# An antibody Fv against a Bacillota molecular chaperone

The starting design is an antibody Fv that sits across the strands and neighbouring loops of its target, a molecular chaperone from Bacillota.

Starting design: VH: QVQLVQSGAEVKKPGASVKVSCKASGYTYSYYFMHWVRQAPGQGLEWMGETLFGSRRLTYNEKFKGKATMTRDTSTSTAYMELSSLRSEDTAVYYCTIRDFVNEDKLYWGQGTLVTVSS VL: DIVMTQTPLSLSVTPGQPASISCRSSQSLLGKDGNSNLEWYLQKPGQSPKLLIYKASNRDSGVPDRFSGSGSGTDFTLKISRVEAEDVGVYYCFQYYSLPATFGQGTKLEIK

Target: MKLSKYEKETIILTNEEDRYYSVYTFNQGLQKRLKNFAERYPECCYLSNSTKEGSETYIIQKGRLSLNLRPPYAKERIQKALETIQMAREEKSKGS

Co-folded model of the target and the binder:
Amino acid sequence: MKLSKYEKETIILTNEEDRYYSVYTFNQGLQKRLKNFAERYPECCYLSNSTKEGSETYIIQKGRLSLNLRPPYAKERIQKALETIQMAREEKSKGS
Amino acid sequence: QVQLVQSGAEVKKPGASVKVSCKASGYTYSYYFMHWVRQAPGQGLEWMGETLFGSRRLTYNEKFKGKATMTRDTSTSTAYMELSSLRSEDTAVYYCTIRDFVNEDKLYWGQGTLVTVSS
Amino acid sequence: DIVMTQTPLSLSVTPGQPASISCRSSQSLLGKDGNSNLEWYLQKPGQSPKLLIYKASNRDSGVPDRFSGSGSGTDFTLKISRVEAEDVGVYYCFQYYSLPATFGQGTKLEIK
């Protein structure tokens, strides 16, 4: 059966009692990363299920999966970058 | 203890619609697959479709698209299946089942709902 | 769609004798984890289906050890070593590896 992009979900499931995450995903990039990790560290991560439609479910120990939150660029950082570019342009002009 | 309790038997005339409910109790996870399976009198089992509670996923067996509409109420852990434009060949027992999201080998079945369509 | 074909469709067995039911899938049910995604169910008269075997060969909790499943890929067998009166019903193989999920036609087991 063909699934739409909307139906091709990624779900990371755990609770406060379990010592693992269940990672259900159609995302091929994540699948490659999980496959490689499971091959190298089978004591920490393994493939528990797959389907013909392309979903894969991995079980991975807590502490081996990190979810990072990256802040957006601050407006001040963007403004400083623009000012740095402008100062570099002015120095080039002066040397000409 | 996990229990799936389905609504009671229905008798309908051709052209009507029916809505079967399936309430899960005792199941502690928010994510699970709810399947619908039908069995016409004297016939085998036939998978109709599934809902993944906890997500937006809803998948129909193509044979039942347009006949069946699956909906759910996550606040009450209740799934619904509505059959429209009923015909005599829609007479069947309709089962709901849960398949655990994490351990797909754990299955629970409802008691079944007989829907009879007669003129 | 994966077609599941059971043989025989009906089986009459003397109590205490063995029984064997075959299921063939039109496509491989072998998952990337090395397990075949084949289940066996028994529907006793007047009851909902109950799981007997999952992943081709694993008995569900509480299923008597006289039931065994074997096979992989596309060819599967359910065996009952000594049929008892309580084993009467219809046996189904089932796959949920590929959507739509599909059942075999069923095998009705009767006691002689």

Numbering is sequential along each chain, not by an antibody scheme. Binder residues are marked heavy or light, and unmarked residues are the target's. Heavy Y31 and heavy F101 cover I11 and L13, while the light chain lies along L47 to E53 and meets M1. All structures and outcomes here are computed predictions, and none comes from an assay.

## The K52 loop and the strands

Trial 1. Light Q27 hydrogen-bonds to K52. Does light Q27W outperform the starting design?

Prediction: No, they perform alike, and glutamine stays. Tryptophan rests against K52, so packing may make up for the lost bond.

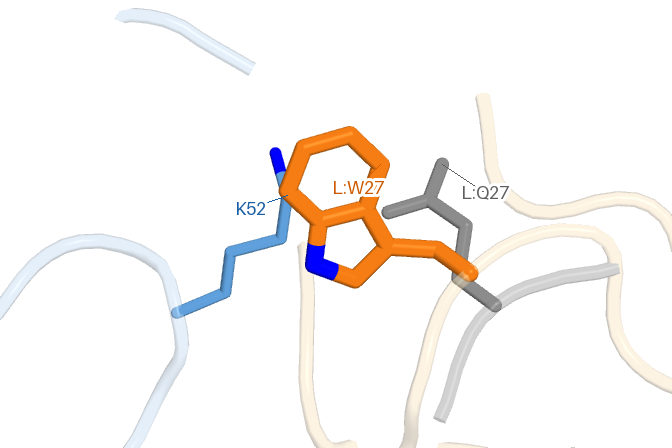
Light Q27W beside K52, with the old side chain gray, the new one orange and target residues blue. Here and below, any dashes link polar atoms that lie close in one sampled model; the discussion ignores those that don't recur across predictions.

Trial 2. Heavy S55, in CDR-H2, hydrogen-bonds to E9. Does heavy S55G sacrifice predicted binding strength?

Prediction: No, strength improves, and this becomes the running best. Glycine only grazes E9, but the backbones of heavy R56 and heavy R57 now bond to it, although heavy R56 loses its bond to Y6. Glycine's flexibility probably lets the loop settle around the carboxylate.

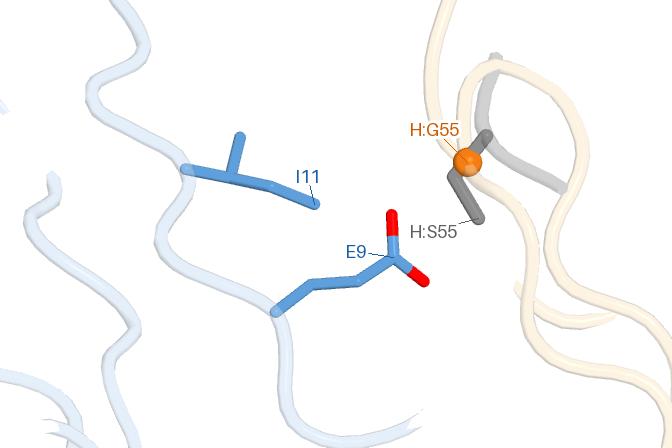
Heavy S55G near E9 and I11.

Trial 3. Light D33 leans on L47. Is light D33Y worse than the running best?

Prediction: Yes, it is worse. Tyrosine reaches K35, L47 and E56, bonding to the last, but hydrogen bonds from heavy R57 to Y24 and light K32 to S50 disappear. The ring may shift the whole pose, costing more than it gains.

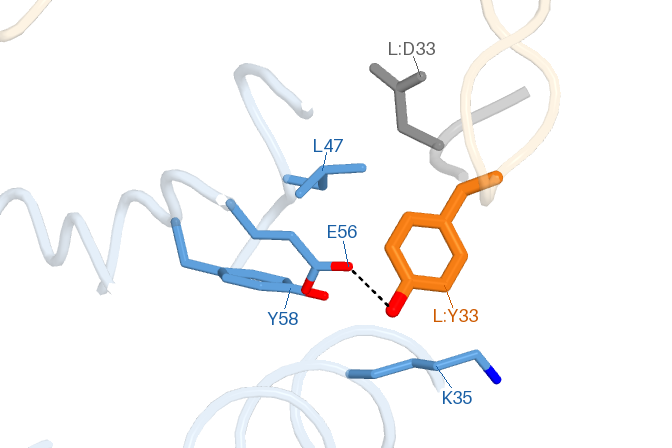
Light D33Y near K35, L47 and E56, with the old binder laid onto the new pose.

Trial 4. Heavy R56 contacts Y6 and E9, light K32 forms a salt bridge with E56, light Y97 lines S50 to K52, and light S98 bonds to E53. Does heavy R56T with light K32R/Y97L/S98W make a weaker binder?

Prediction: Yes, a far weaker one, with no reliable pose. Disrupted packing along S50 to E53 is plausible, but no single replacement can be blamed.

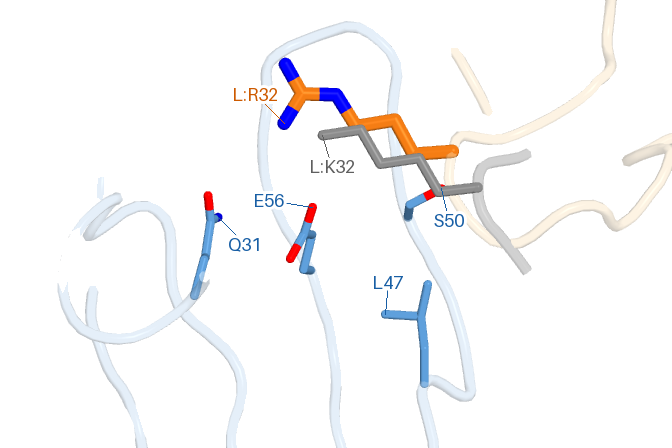
Light K32R near S50 and E56, with the variant laid onto the earlier design's pose.

Trial 5. Heavy R57 contacts L3, E9 and Y24, heavy F101 covers I11, L13 and Y24, light G31 skims S50, and light L99 bonds through its backbone to M1 and E53. Does heavy R57T/F101V with light G31Y/L99P weaken or strengthen modelled binding?

Prediction: It weakens greatly, and the binder cannot be placed with confidence. Proline lacks a backbone hydrogen-bond donor and valine covers less than phenylalanine, though any of the replacements could contribute.

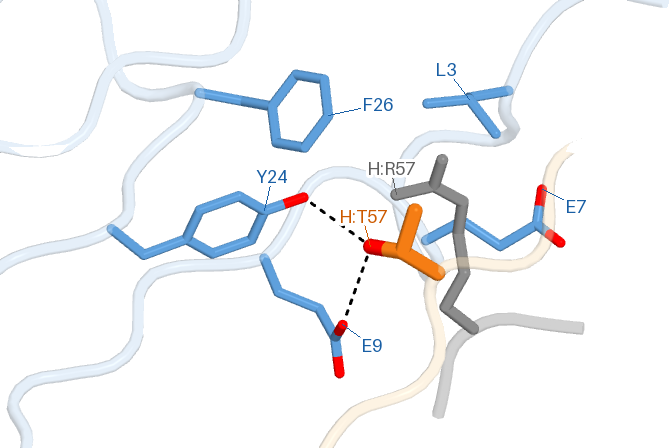
Heavy R57T near L3, E9 and Y24.

Trial 6. Light S98 touches K52 and hydrogen-bonds to E53. Does light S98I help or hurt?

Prediction: Neither, so serine stays. Isoleucine keeps the K52 contact without the E53 bond, suggesting that this bond is dispensable or offset by gains elsewhere.

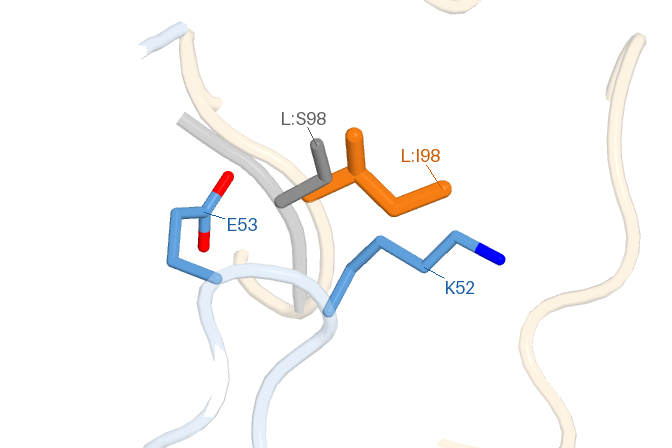
Light S98I beside K52 and E53.

## The rim of the interface

Trial 7. Heavy Y29, in CDR-H1, makes no lasting contact with the target. Does heavy Y29K outperform the running best?

Prediction: Yes, and it is carried forward. Lysine also stays clear of the target, so direct contacts do not explain the gain. Elsewhere, heavy R56 regains its Y6 bond and heavy R57 loses its E9 bond.

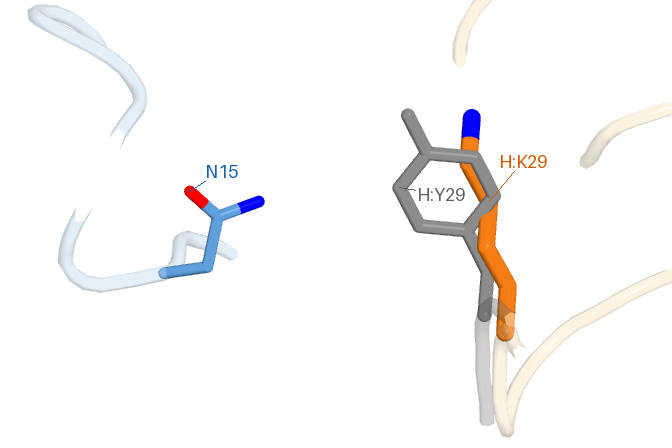
Heavy Y29K shown with N15.

Trial 8. Light P100, in CDR-L3, rests on M1. Does light P100E sacrifice predicted binding strength?

Prediction: No, strength improves, and glutamate is kept. It only brushes M1 and E53, but light L99 now reaches L3, light D33 meets S48 and light N37 bonds to N49, while some other hydrogen bonds vanish. Removing the rigid proline may let the light chain reseat.

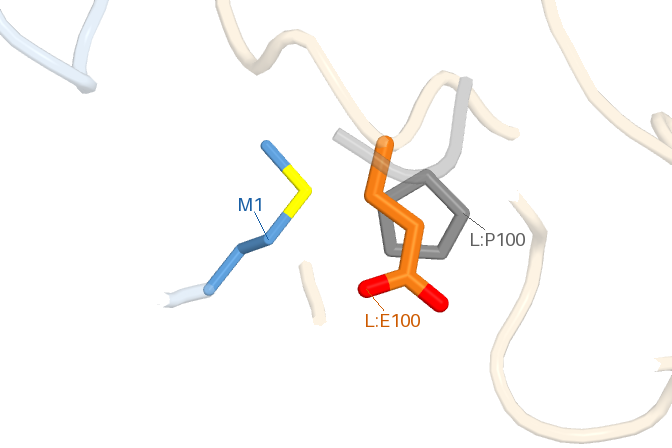
Light P100E beside M1.

## From Y6 and Y24 to the patch around M1

Trial 9. Heavy R56 holds Y6 and E9, heavy F101 covers I11, L13 and Y24, heavy V102 touches Y20, and light K32 pairs with E56. Is heavy R56K/F101L/V102A with light K32E worse than the running best?

Prediction: Yes, it is worse. Heavy K56 preserves the arginine's contacts and heavy A102 makes a backbone bond to S48, but heavy L101 retains only Y24, and light E32 puts a negative charge beside E56. Lost packing and repulsion are likely causes, though neither is isolated.

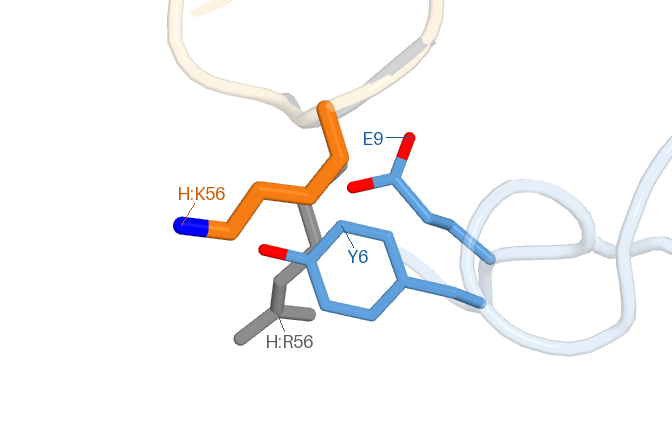
Heavy R56K beside Y6 and E9.

Trial 10. Heavy R56 lies against Y6 and E9 and bonds to both. Might heavy R56I alone make a weaker binder?

Prediction: Not weaker, just equivalent, so the running best stands. Isoleucine drops the Y6 bond but keeps the packing and the backbone bond to E9. Positive charge seems unnecessary here.

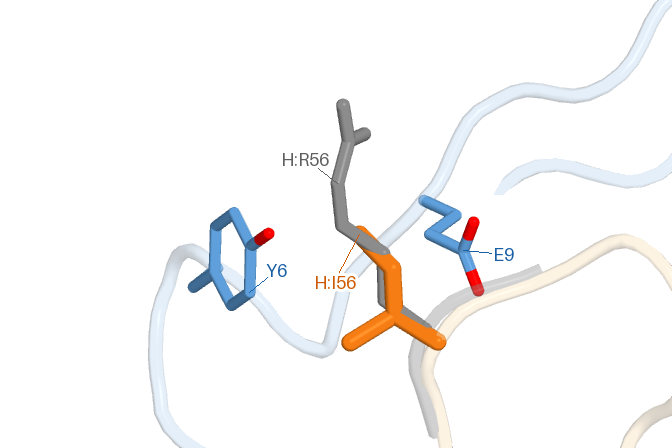
Heavy R56I beside Y6 and E9.

Trial 11. Heavy F33 grazes Y24, heavy R56 holds Y6 and E9, light Q27 bonds to K52, and light L99 sits among M1, L3, T51 and E53. Does heavy F33Y/R56I with light Q27F/L99F weaken or strengthen modelled binding?

Prediction: It strengthens, and all four are carried forward. Heavy Y33 still grazes Y24, heavy I56 adds E7, light F27 lies against K52, and light F99 extends to F26. Fuller hydrophobic packing may explain the gain, but the credit belongs to the set.

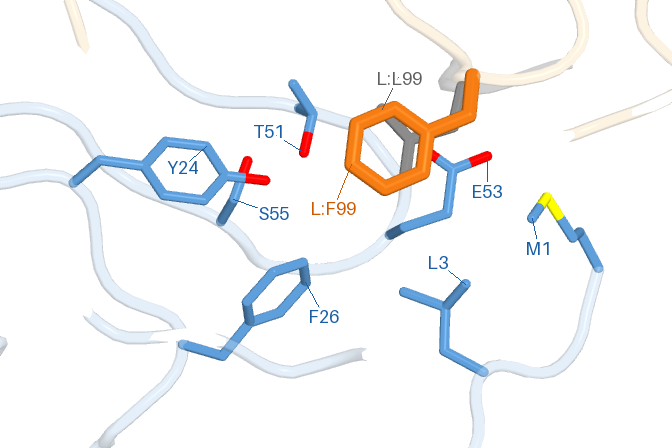
Light L99F among M1, L3, F26, T51 and E53.

Trial 12. Heavy T59 rests against M1. Does heavy T59Y help or hurt?

Prediction: It hurts. Tyrosine still meets M1, but light E100, which touches M1 in the running best, no longer does. The ring may crowd this junction between the chains.

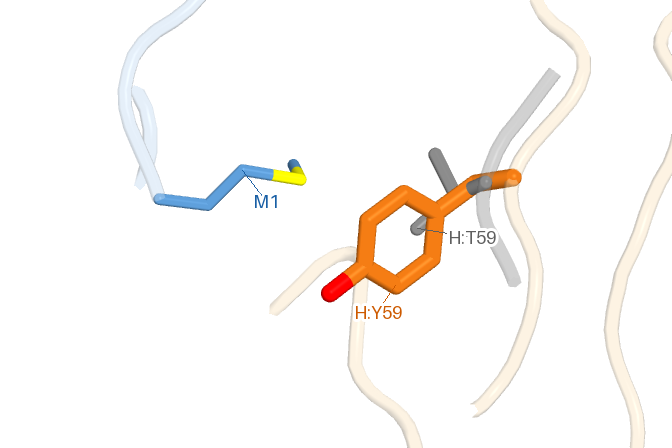
Heavy T59Y beside M1.

Trial 13. Light F99 contacts M1, L3, F26, T51 and E53. Does light F99H outperform the running best?

Prediction: No, it underperforms. Histidine keeps the backbone bond to E53 but loses L3 and F26. A smaller, more polar ring probably suits these hydrophobic neighbours poorly.

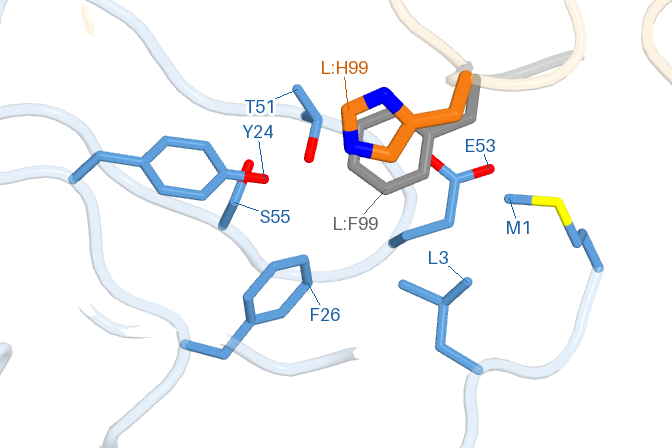
Light F99H among M1, L3, F26, T51 and E53.

## Along K52 and N49

Trial 14. Light F27 lies against K52. Does light F27Y sacrifice predicted binding strength?

Prediction: No, strength is preserved, and phenylalanine stays. Tyrosine makes the same contact, and its hydroxyl appears to add nothing.

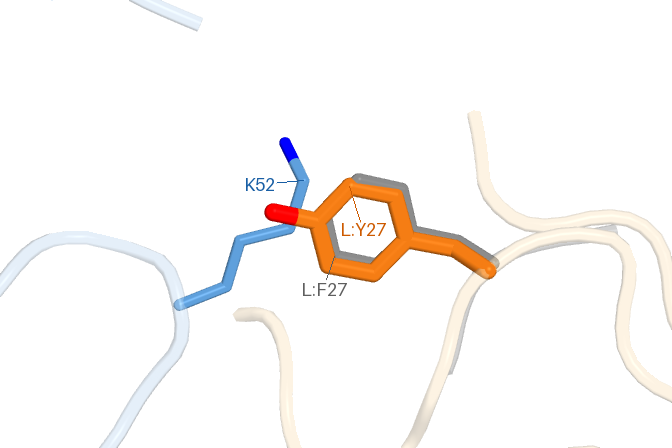
Light F27Y beside K52.

Trial 15. Is light F27L, which removes the ring resting on K52, worse than the running best?

Prediction: No, it is equivalent, and is not adopted. Leucine hardly reaches K52, which suggests that this contact contributes little.

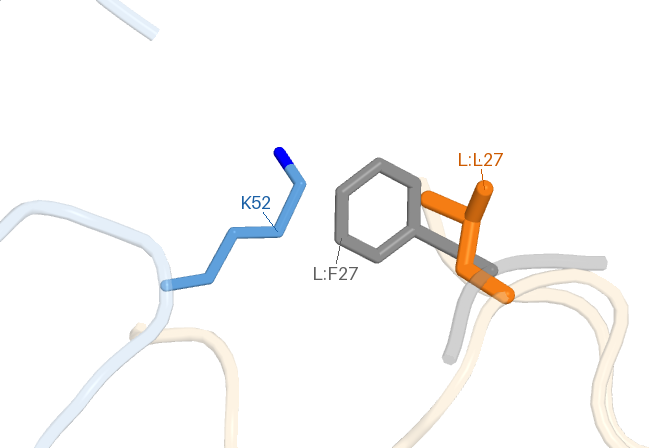
Light F27L beside K52.

Trial 16. Heavy E104, in CDR-H3, touches and hydrogen-bonds to N49. Might heavy E104F make a weaker binder?

Prediction: Not weaker, just equivalent, and glutamate stays. Phenylalanine meets N49 without the bond, while light K55 gains one to the S48 backbone, possibly compensating.

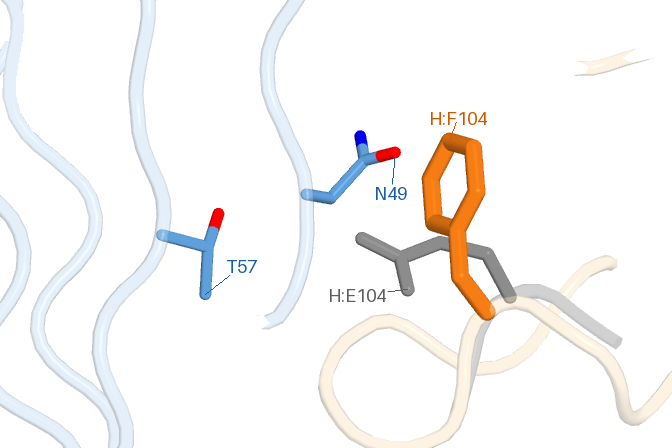
Heavy E104F near N49 and T57.

## The whole interface

The overall best comes from trial 11 and carries heavy Y29K/F33Y/S55G/R56I and light Q27F/L99F/P100E. It is predicted to bind far better than the starting design, with a confidently modelled interface.

Final design: VH: QVQLVQSGAEVKKPGASVKVSCKASGYTKSYYYMHWVRQAPGQGLEWMGETLFGGIRLTYNEKFKGKATMTRDTSTSTAYMELSSLRSEDTAVYYCTIRDFVNEDKLYWGQGTLVTVSS VL: DIVMTQTPLSLSVTPGQPASISCRSSFSLLGKDGNSNLEWYLQKPGQSPKLLIYKASNRDSGVPDRFSGSGSGTDFTLKISRVEAEDVGVYYCFQYYSFEATFGQGTKLEIK

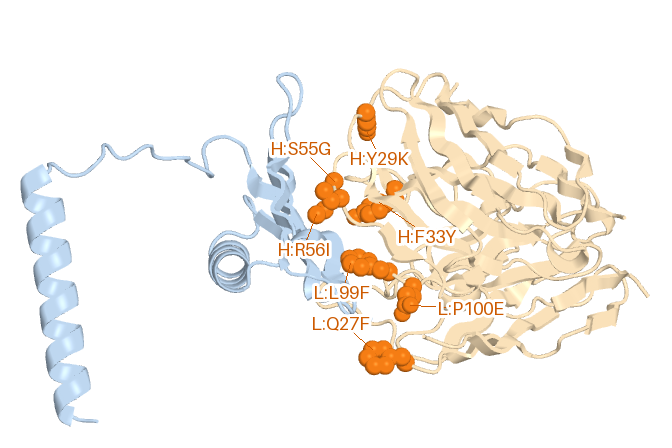
The final complex, with the target pale blue, the binder pale orange and side chains that differ from the start as orange spheres.

The predictions favor covering two hydrophobic patches: phenylalanine at light 99 against M1, L3 and F26, and aromatic rings at heavy 31 and heavy 101 over I11 and L13. The best design also keeps light Y97 along S50 to K52 and a positive light K32 opposite E56. Of these positions, only light 99 is tested alone, and heavy 31 is never varied.

They also favor glycine at heavy 55, beside a backbone bond to E9, along with glutamate over proline at light 100 and lysine at heavy 29, both apparently acting indirectly. Heavy 56 accepts arginine or isoleucine against Y6, and light 27, light 98 and heavy 104 tolerate the single replacements tried.

The predictions disfavor tyrosine at light 33 or heavy 59, histidine at light 99, and combined replacements that shrink the rings at heavy 101 or light 97 or set an acid opposite E56.